The target is a predicted nuclease of the RNase H fold, HicB family, from Succinivibrio dextrinosolvens. Its binding site spans a helix rich in acidic residues, several strands and the neighboring loops, with hydrophobic side chains among the charges.

Target sequence: MEKDNLLKYKNYIGSIEYNLKDKVLFGKFLFIDDLISYEGETLGDLEGNFKEAVDDYLQTCAEFGKKPQKSYRGSFNIRTTPLIHHRLSYYAKAKGVSLNRLITDIFNSYIENNQKNI

The starting design is a 70-residue minibinder that meets this site with two helices.

Starting sequence: GRIRIKDMTKKELRKEIRKVRRAIKRLRRSGKLRSGEARIRLYFLKKQELELIVAIYKDGERRRVKLLNL

In silico complex, binder last:
Amino acid sequence: MEKDNLLKYKNYIGSIEYNLKDKVLFGKFLFIDDLISYEGETLGDLEGNFKEAVDDYLQTCAEFGKKPQKSYRGSFNIRTTPLIHHRLSYYAKAKGVSLNRLITDIFNSYIENNQKNI
Amino acid sequence: GRIRIKDMTKKELRKEIRKVRRAIKRLRRSGKLRSGEARIRLYFLKKQELELIVAIYKDGERRRVKLLNL
Repeated sequence: MEKDNLLKYKNYIGSIEYNLKDKVLFGKFLFIDDLISYEGETLGDLEGNFKEAVDDYLQTCAEFGKKPQKSYRGSFNIRTTPLIHHRLSYYAKAKGVSLNRLITDIFNSYIENNQKNI
Repeated sequence: GRIRIKDMTKKELRKEIRKVRRAIKRLRRSGKLRSGEARIRLYFLKKQELELIVAIYKDGERRRVKLLNL
């Protein structure tokens, strides 16, 4: 399914979860180390409460002089050398994949190897 | 809360979270947050809020939904 069931507001991303026993919708901020949650009885309540939780988080950070953490969205800048850039581009073409795909595969390999060392 | 958190249902925990969040809002509207007493009060309210949230996630079953897989 193309569209994720995710809430988005002010560059924060939140999950949509449910508990059938408790008959509640709930969620938490995703791709962020801080644990922030919200809940609602309807999807409209959940979305409104998610936005309120974002505003509360930003206000709490300001009140305590903490720099707010932003959600990791998977897009970031890498500065590397022209040689590395050229070689990775060559290998991506040779494998028939995009440069982004090749680099993502390399990142996944590193993560998998380091999970063994934890 | 005065009830032990480990004995609370998730519904009760969510109710307590709503109470704490209302207290935080009331404190912010009071205009007193420049005082040390009010900032200490805010700190303890935010700490209580976090403890309740952690209790929901530690005591409950995790629902593994593909859309939530990180």

All structures here are computed, and every effect on binding is a prediction drawn from them rather than a measurement. Each mutant is compared with the parent sequence it is made from, meaning the best design so far.

## Mutant 1: R21E+R39S

Binder R21, in helix 1, hydrogen-bonds to the backbone of target S37, and binder R39, in helix 2, to the backbone of target E63. The mutant is predicted to bind far more weakly and is dropped. It has no reliable placement on the target. A new negative charge facing an acidic site is a plausible cause, but the two edits cannot be separated.

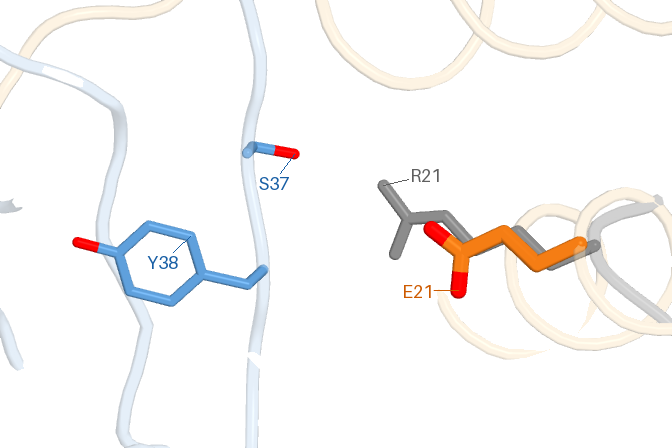
R21E overlaid on the parent's pose near target S37 and Y38, with the old side chain gray, the new one orange and target residues blue. Each close-up shows one of several predicted models, with close polar atoms joined by dashes; the description keeps to bonds found in a majority of the models.

## Mutant 2: L42G

Binder L42, in helix 2, rests against target E63 and F64. Glycine here is expected to hurt badly, so leucine stays. The model finds no convincing complex, probably because glycine both removes hydrophobic contact and makes the helix less stable.

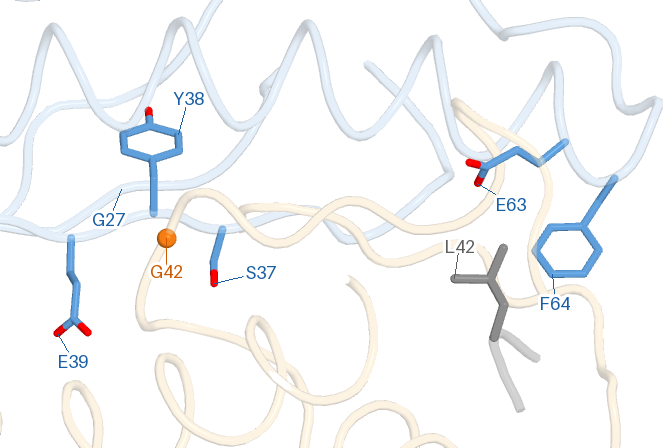
L42G overlaid on the parent's pose, with target G27, S37, Y38, E39, E63 and F64.

## Mutant 3: R29K+Q48R

Neither R29 in binder helix 1 nor Q48 in helix 2 keeps a contact with the target. Predicted binding is about the same, and the parent sequence is retained. The new side chains also stay clear of the target, which likely explains why even an added positive charge brings no benefit.

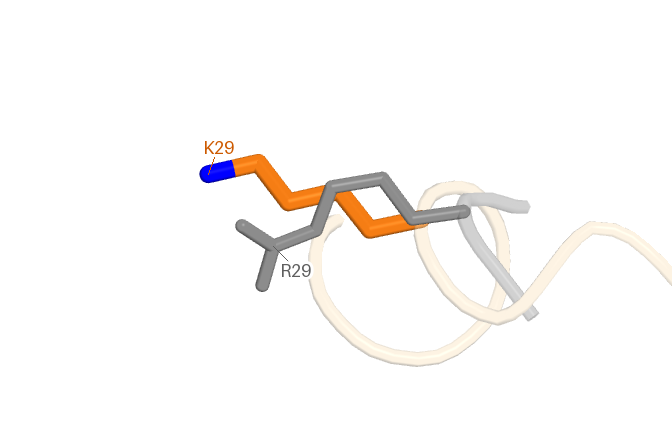
R29K, with no target residue near enough to show.

## Mutant 4: I3K+V65S

These loop residues lie near opposite ends of the binder, and neither has a lasting target contact. The mutant is predicted to bind more tightly and becomes the parent sequence.

The binder shifts, and its S65 hydrogen-bonds to target D34. Binder K66 now lies against target D33 and bonds through its backbone to target D34, while binder L33 reaches target E63. A small polar residue may help the binder's tail settle along this acidic loop. K3 makes no steady contact, though a contribution from it cannot be excluded.

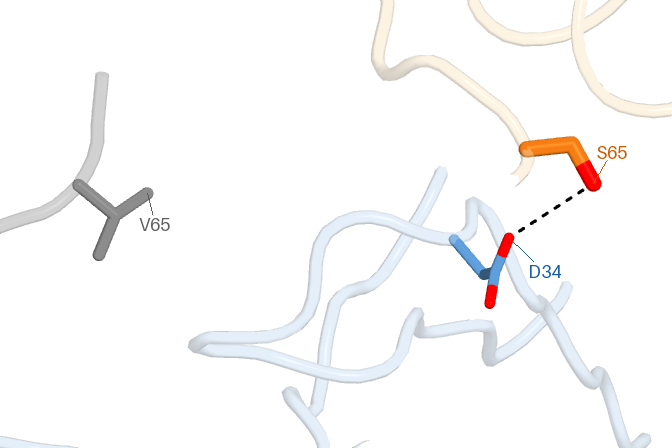
V65S beside target D34, with the old binder overlaid on the new pose.

## Mutant 5: K10E+L42W+R64Y

Binder K10, in helix 1, grazes target D22, L42 sits against target E63 and F64, and loop residue R64 brushes target D33 and D34. Together the edits are predicted to diminish binding sharply, and none is kept.

Binder E10 hydrogen-bonds to target N19 but brings its negative charge close to target D22. W42 lies on target T60 and F64, Y64 has no stable partner, and binder R28 and L33 lose their packing on target E63. Charge repulsion and the bulk of tryptophan are both reasonable suspects.

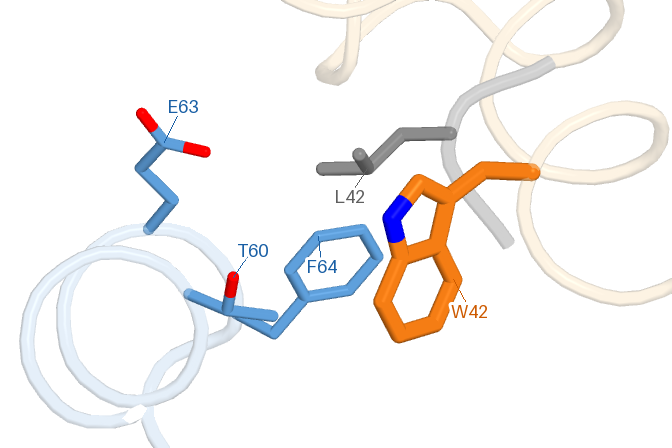
L42W with target T60, E63 and F64.

## Mutant 6: K46R+L68V

Binder K46, in helix 2, forms a salt bridge with target D56 and leans on target T60, while L68 in the tail touches target F64. This pair is expected to hurt a great deal and is discarded. No dependable bound arrangement emerges. Both edits preserve chemical class, so side-chain shape or reach probably matters at one position or both.

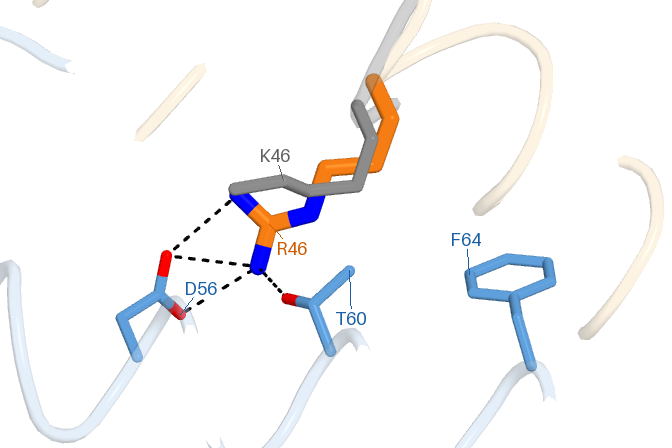
K46R with target D56, T60 and F64.

## Mutant 7: R22K+R26E+Y57H

R22 and R26, in binder helix 1, have no regular target partner. Binder Y57, in helix 2, hydrogen-bonds to the backbone of target G27 and lies against target K28 and S37. Binding is expected to stay roughly level, so the parent sequence stands.

H57 contacts target F26, K28 and S37 and hydrogen-bonds to S37, while binder R28 loses its packing on target E63. Gains and losses may cancel.

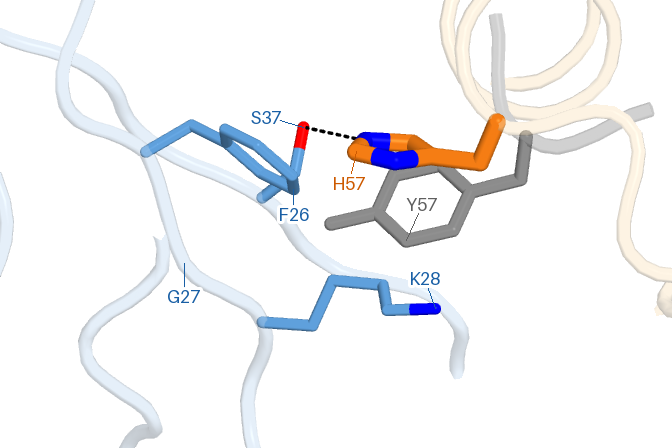
Y57H with target F26, G27, K28 and S37.

## Mutant 8: R14A

Binder R14, in helix 1, forms salt bridges with target D22 and E39 and lies across target V24 and E39. With alanine, the design is predicted to bind far more weakly, and arginine stays. The binder no longer docks convincingly, which suggests that this long cationic side chain anchors helix 1 to the acidic pair.

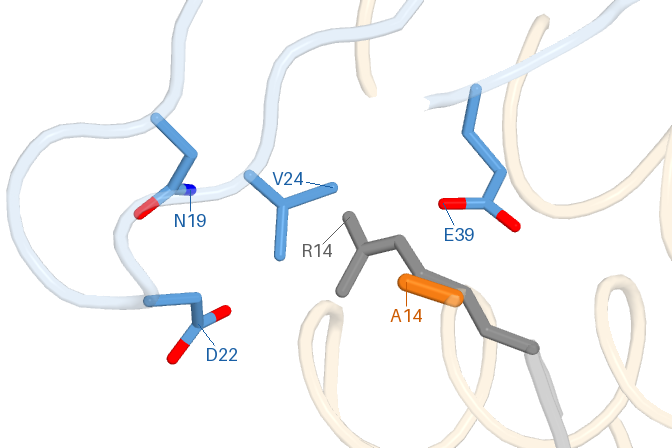
R14A with target N19, D22, V24 and E39.

## Mutant 9: D59I+K66A

Both positions are in the binder's tail. D59 has no persistent contact, whereas K66 packs and pairs its charge with target D33 and makes a backbone hydrogen bond to target D34. The edits are predicted to diminish binding and are left behind.

A66 keeps the backbone bond but loses the interactions with target D33. Binder L67 also loses its hold on target D34 and Y57. The lysine may help pin the tail, although D59I could share the blame.

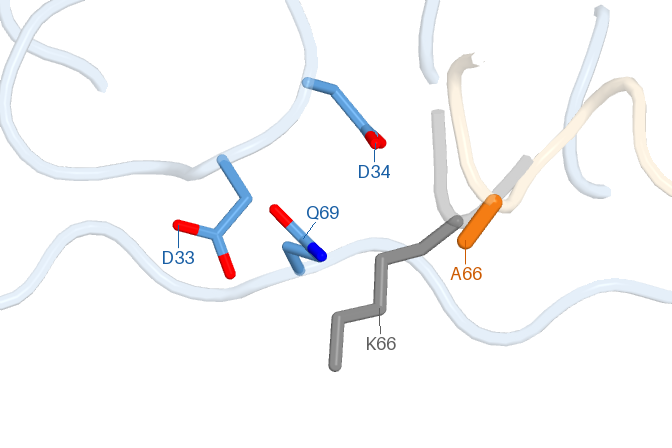
K66A with target D33, D34 and Q69.

## Mutant 10: R39F+L42M+E61D

Binder R39 bonds to the backbone of target E63, L42 contacts target E63 and F64, and E61 in the tail has no steady partner. The combination is predicted to boost binding, and all three edits enter the parent sequence.

F39 settles against target F64, while M42 only skims target E63 and F64. Binder D61 gains a salt bridge to target K28, and binder R64 pairs backbone to backbone with target L35. The aromatic contact and the tail's new bonds plausibly outweigh the losses, which include binder Y57's bond to target G27, but no edit can be credited alone.

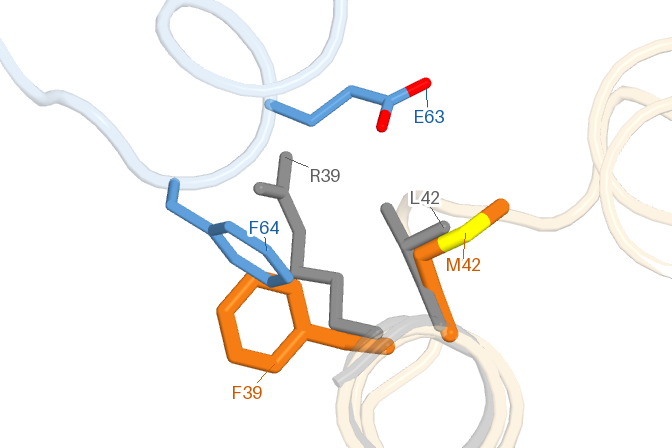
L42M and R39F with target E63 and F64.

## Mutant 11: R28I+Y57H+R64D

Binder R28, in helix 1, forms salt bridges with target D56 and E63, rests on target Q59 and hydrogen-bonds to target T60. Binder Y57 touches target F26, K28 and S37, and R64 has its backbone bond to target L35. Much weaker binding is predicted, so the mutant is dropped.

Its position on the target is uncertain. Losing the arginine network is a likely cause, and an aspartate near the target's acidic loop may add repulsion.

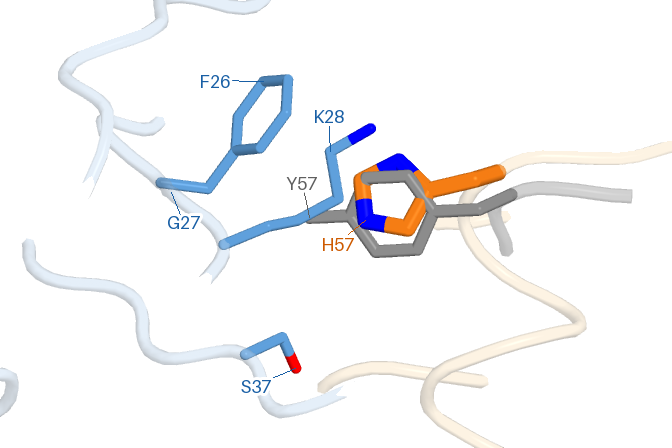
Y57H overlaid on the parent's pose, with target F26, G27, K28 and S37.

## Mutant 12: K11P+R28S+R63T

Binder K11, in helix 1, has no lasting contact, while R28 bridges target D56 and E63. In the tail, R63 bonds to the backbone of target F29 and lies on target D33 and L35, near the like charge of target K28. These edits are expected to hurt severely and are not carried forward.

The model gives no trustworthy complex. Proline may disrupt the helix, and serine and threonine are probably too short to replace the arginines.

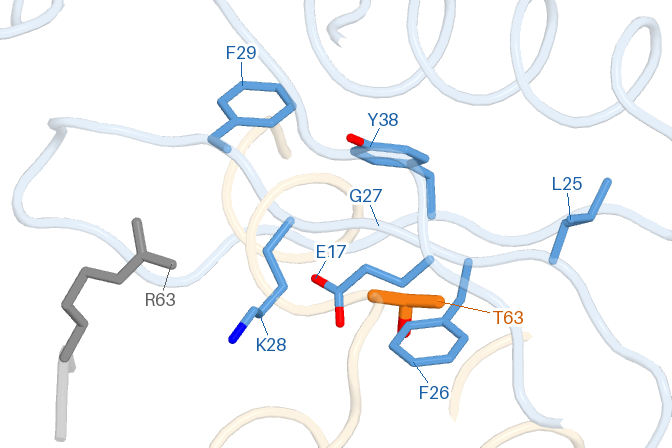
R63T overlaid on the parent's pose, with target residues including F26, G27, K28 and F29.

## Mutant 13: L50Y

Binder L50, in helix 2, makes only glancing contact with target L35. Tyrosine is predicted to diminish binding greatly, so leucine remains. No clear binding mode is found. The slight original contact does not explain this, though the larger ring may simply not fit.

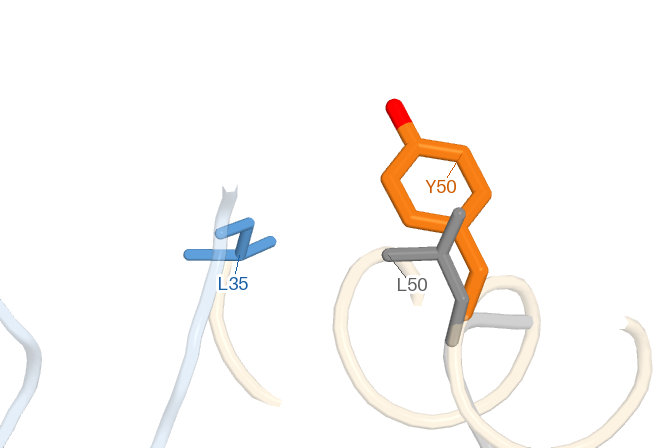
L50Y overlaid on the parent's pose, beside target L35.

## Mutant 14: R28K

Binder R28 engages D56, Q59, T60 and E63 along the target helix. The lysine version is predicted to bind much more weakly and is set aside.

Of those interactions, lysine keeps only the salt bridge to target D56, and new contacts from binder R18 and R21 do not compensate. Charge alone appears insufficient: arginine's broad guanidinium group can serve several partners at once. That also fits the mutants carrying isoleucine or serine here.

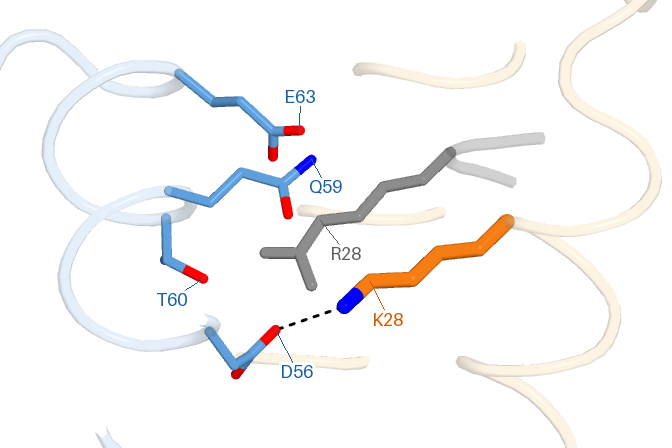
R28K with target D56, Q59, T60 and E63.

## Mutant 15: R21F+Y43F

Binder R21 hydrogen-bonds to the backbone of target S37, and Y43, in helix 2, sits against target F64. A large loss of binding is predicted, leaving the parent sequence unchanged. The binder cannot be placed reliably. Both mutants that replace R21 fare badly, which points toward that arginine, but neither isolates it, and the tyrosine hydroxyl may matter too.

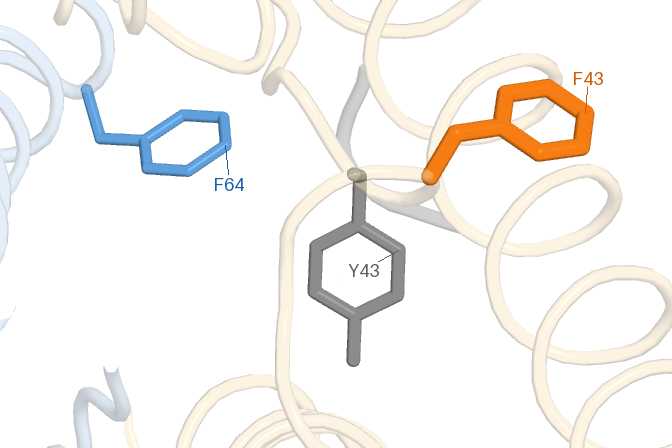
Y43F overlaid on the parent's pose, beside target F64.

## Mutant 16: R63K+S65E

In the binder's tail, R63 bonds to the backbone of target F29 and contacts target D33 and L35, while S65 now only brushes target D34. The pair is expected to hurt and is not kept.

Neither new residue holds a contact. The binder shifts, and although its K46 gains a hydrogen bond to target T60, its R64 and K66 lose their backbone bonds to the target. Glutamate may be repelled by the acidic loop, and lysine may lack arginine's reach.

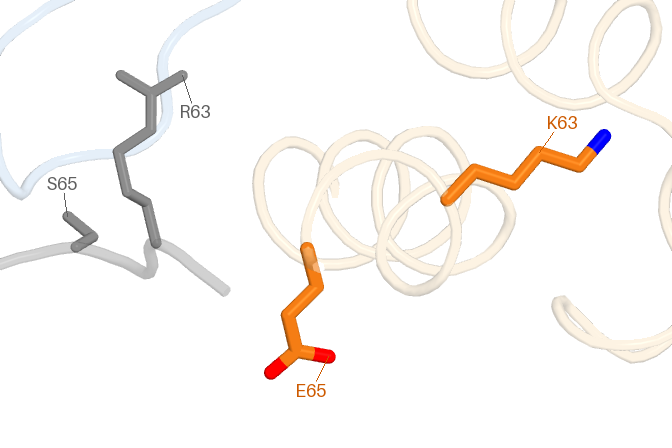
R63K and S65E, with the old binder overlaid on the new pose and no target residue near enough to show.

## Mutant 17: Y57H

Binder Y57 lies against target F26, K28 and S37. On its own, histidine is predicted to boost binding, and this mutant becomes the parent sequence.

H57 keeps that packing and adds a hydrogen bond to target S37. Elsewhere, binder R14 packs against target D22, S65 bonds to target D34, and L67 regains contact with target Y57. The smaller polar ring seems to suit these strands. In mutants 7 and 11, companion edits or, in mutant 7, the different parent may have hidden the benefit.

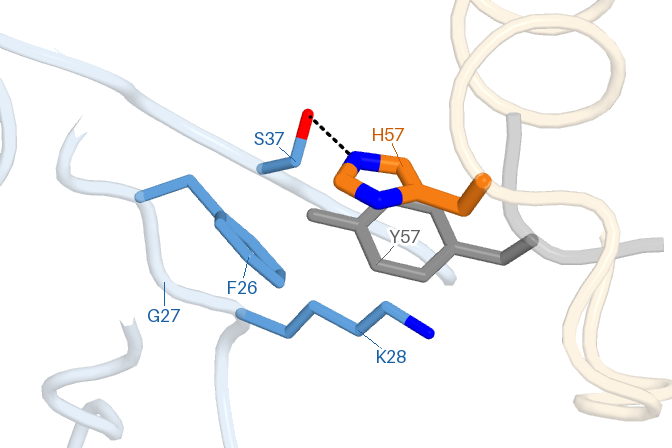
Y57H with target F26, G27, K28 and S37.

## Mutant 18: F39Q+L67D

Binder F39 rests on target F64. In the tail, L67 nestles against target Y57, T60 and C61 and makes a backbone hydrogen bond to target D34. The mutant is predicted to bind far more weakly and is discarded.

Neither replacement keeps a steady contact, and binder D59 and D61 lose their salt bridges to target K28. Polar side chains are probably poor substitutes on these largely hydrophobic patches, though the share of each edit is unknown.

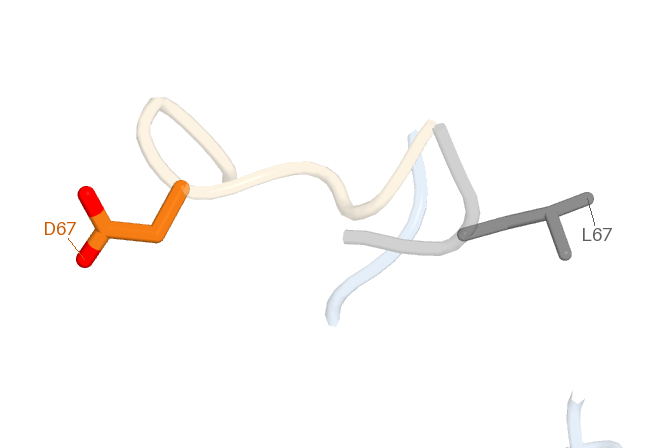
L67D, with the old binder overlaid on the new pose and no target residue near enough to show.

## The final design and what the target wants

The best design is mutant 17, which carries I3K+R39F+L42M+Y57H+E61D+V65S. It is predicted to bind far more tightly than the start, with a confidently modeled interface.

Final sequence: GRKRIKDMTKKELRKEIRKVRRAIKRLRRSGKLRSGEAFIRMYFLKKQELELIVAIHKDGDRRRSKLLNL

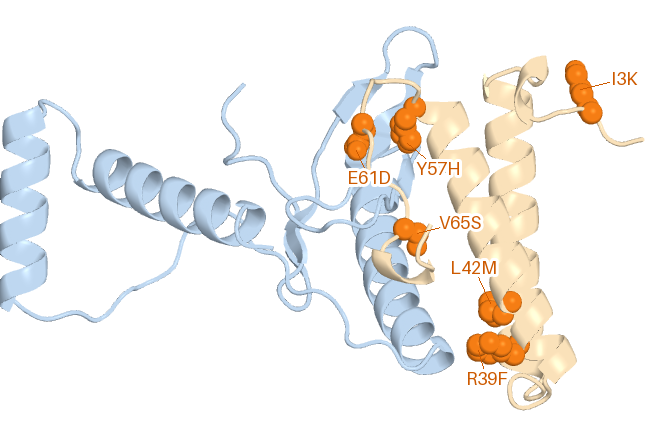
The whole final complex, with the target pale blue, the binder pale orange and side chains that differ from the start as orange spheres.

On binder helix 1, the predictions favor long cationic side chains facing the target's acids. The clearest cases are R14, against target D22 and E39, and R28, against target D56 and E63, where even lysine falls well short. Binder R21 and K46 also look worth keeping, though that evidence comes from paired edits.

On helix 2, they favor hydrophobic cover for target F64, supplied by binder F39, M42 and Y43 with help from L68 in the tail. They also prefer histidine at binder position 57, where it both packs and hydrogen-bonds to target S37.

The favored tail follows target D33, D34 and L35, using binder R63, S65 and K66 along with backbone hydrogen bonds. Binder D59 and D61 pair with target K28, and binder L67 covers target Y57, T60 and C61.

The predictions argue against acidic residues beside the target's acidic patches, glycine at binder position 42, tyrosine at 50 and probably tryptophan at 42. They also disfavor proline in helix 1 and polar replacements for binder F39 and L67, with the caveat that these edits appear only in combinations.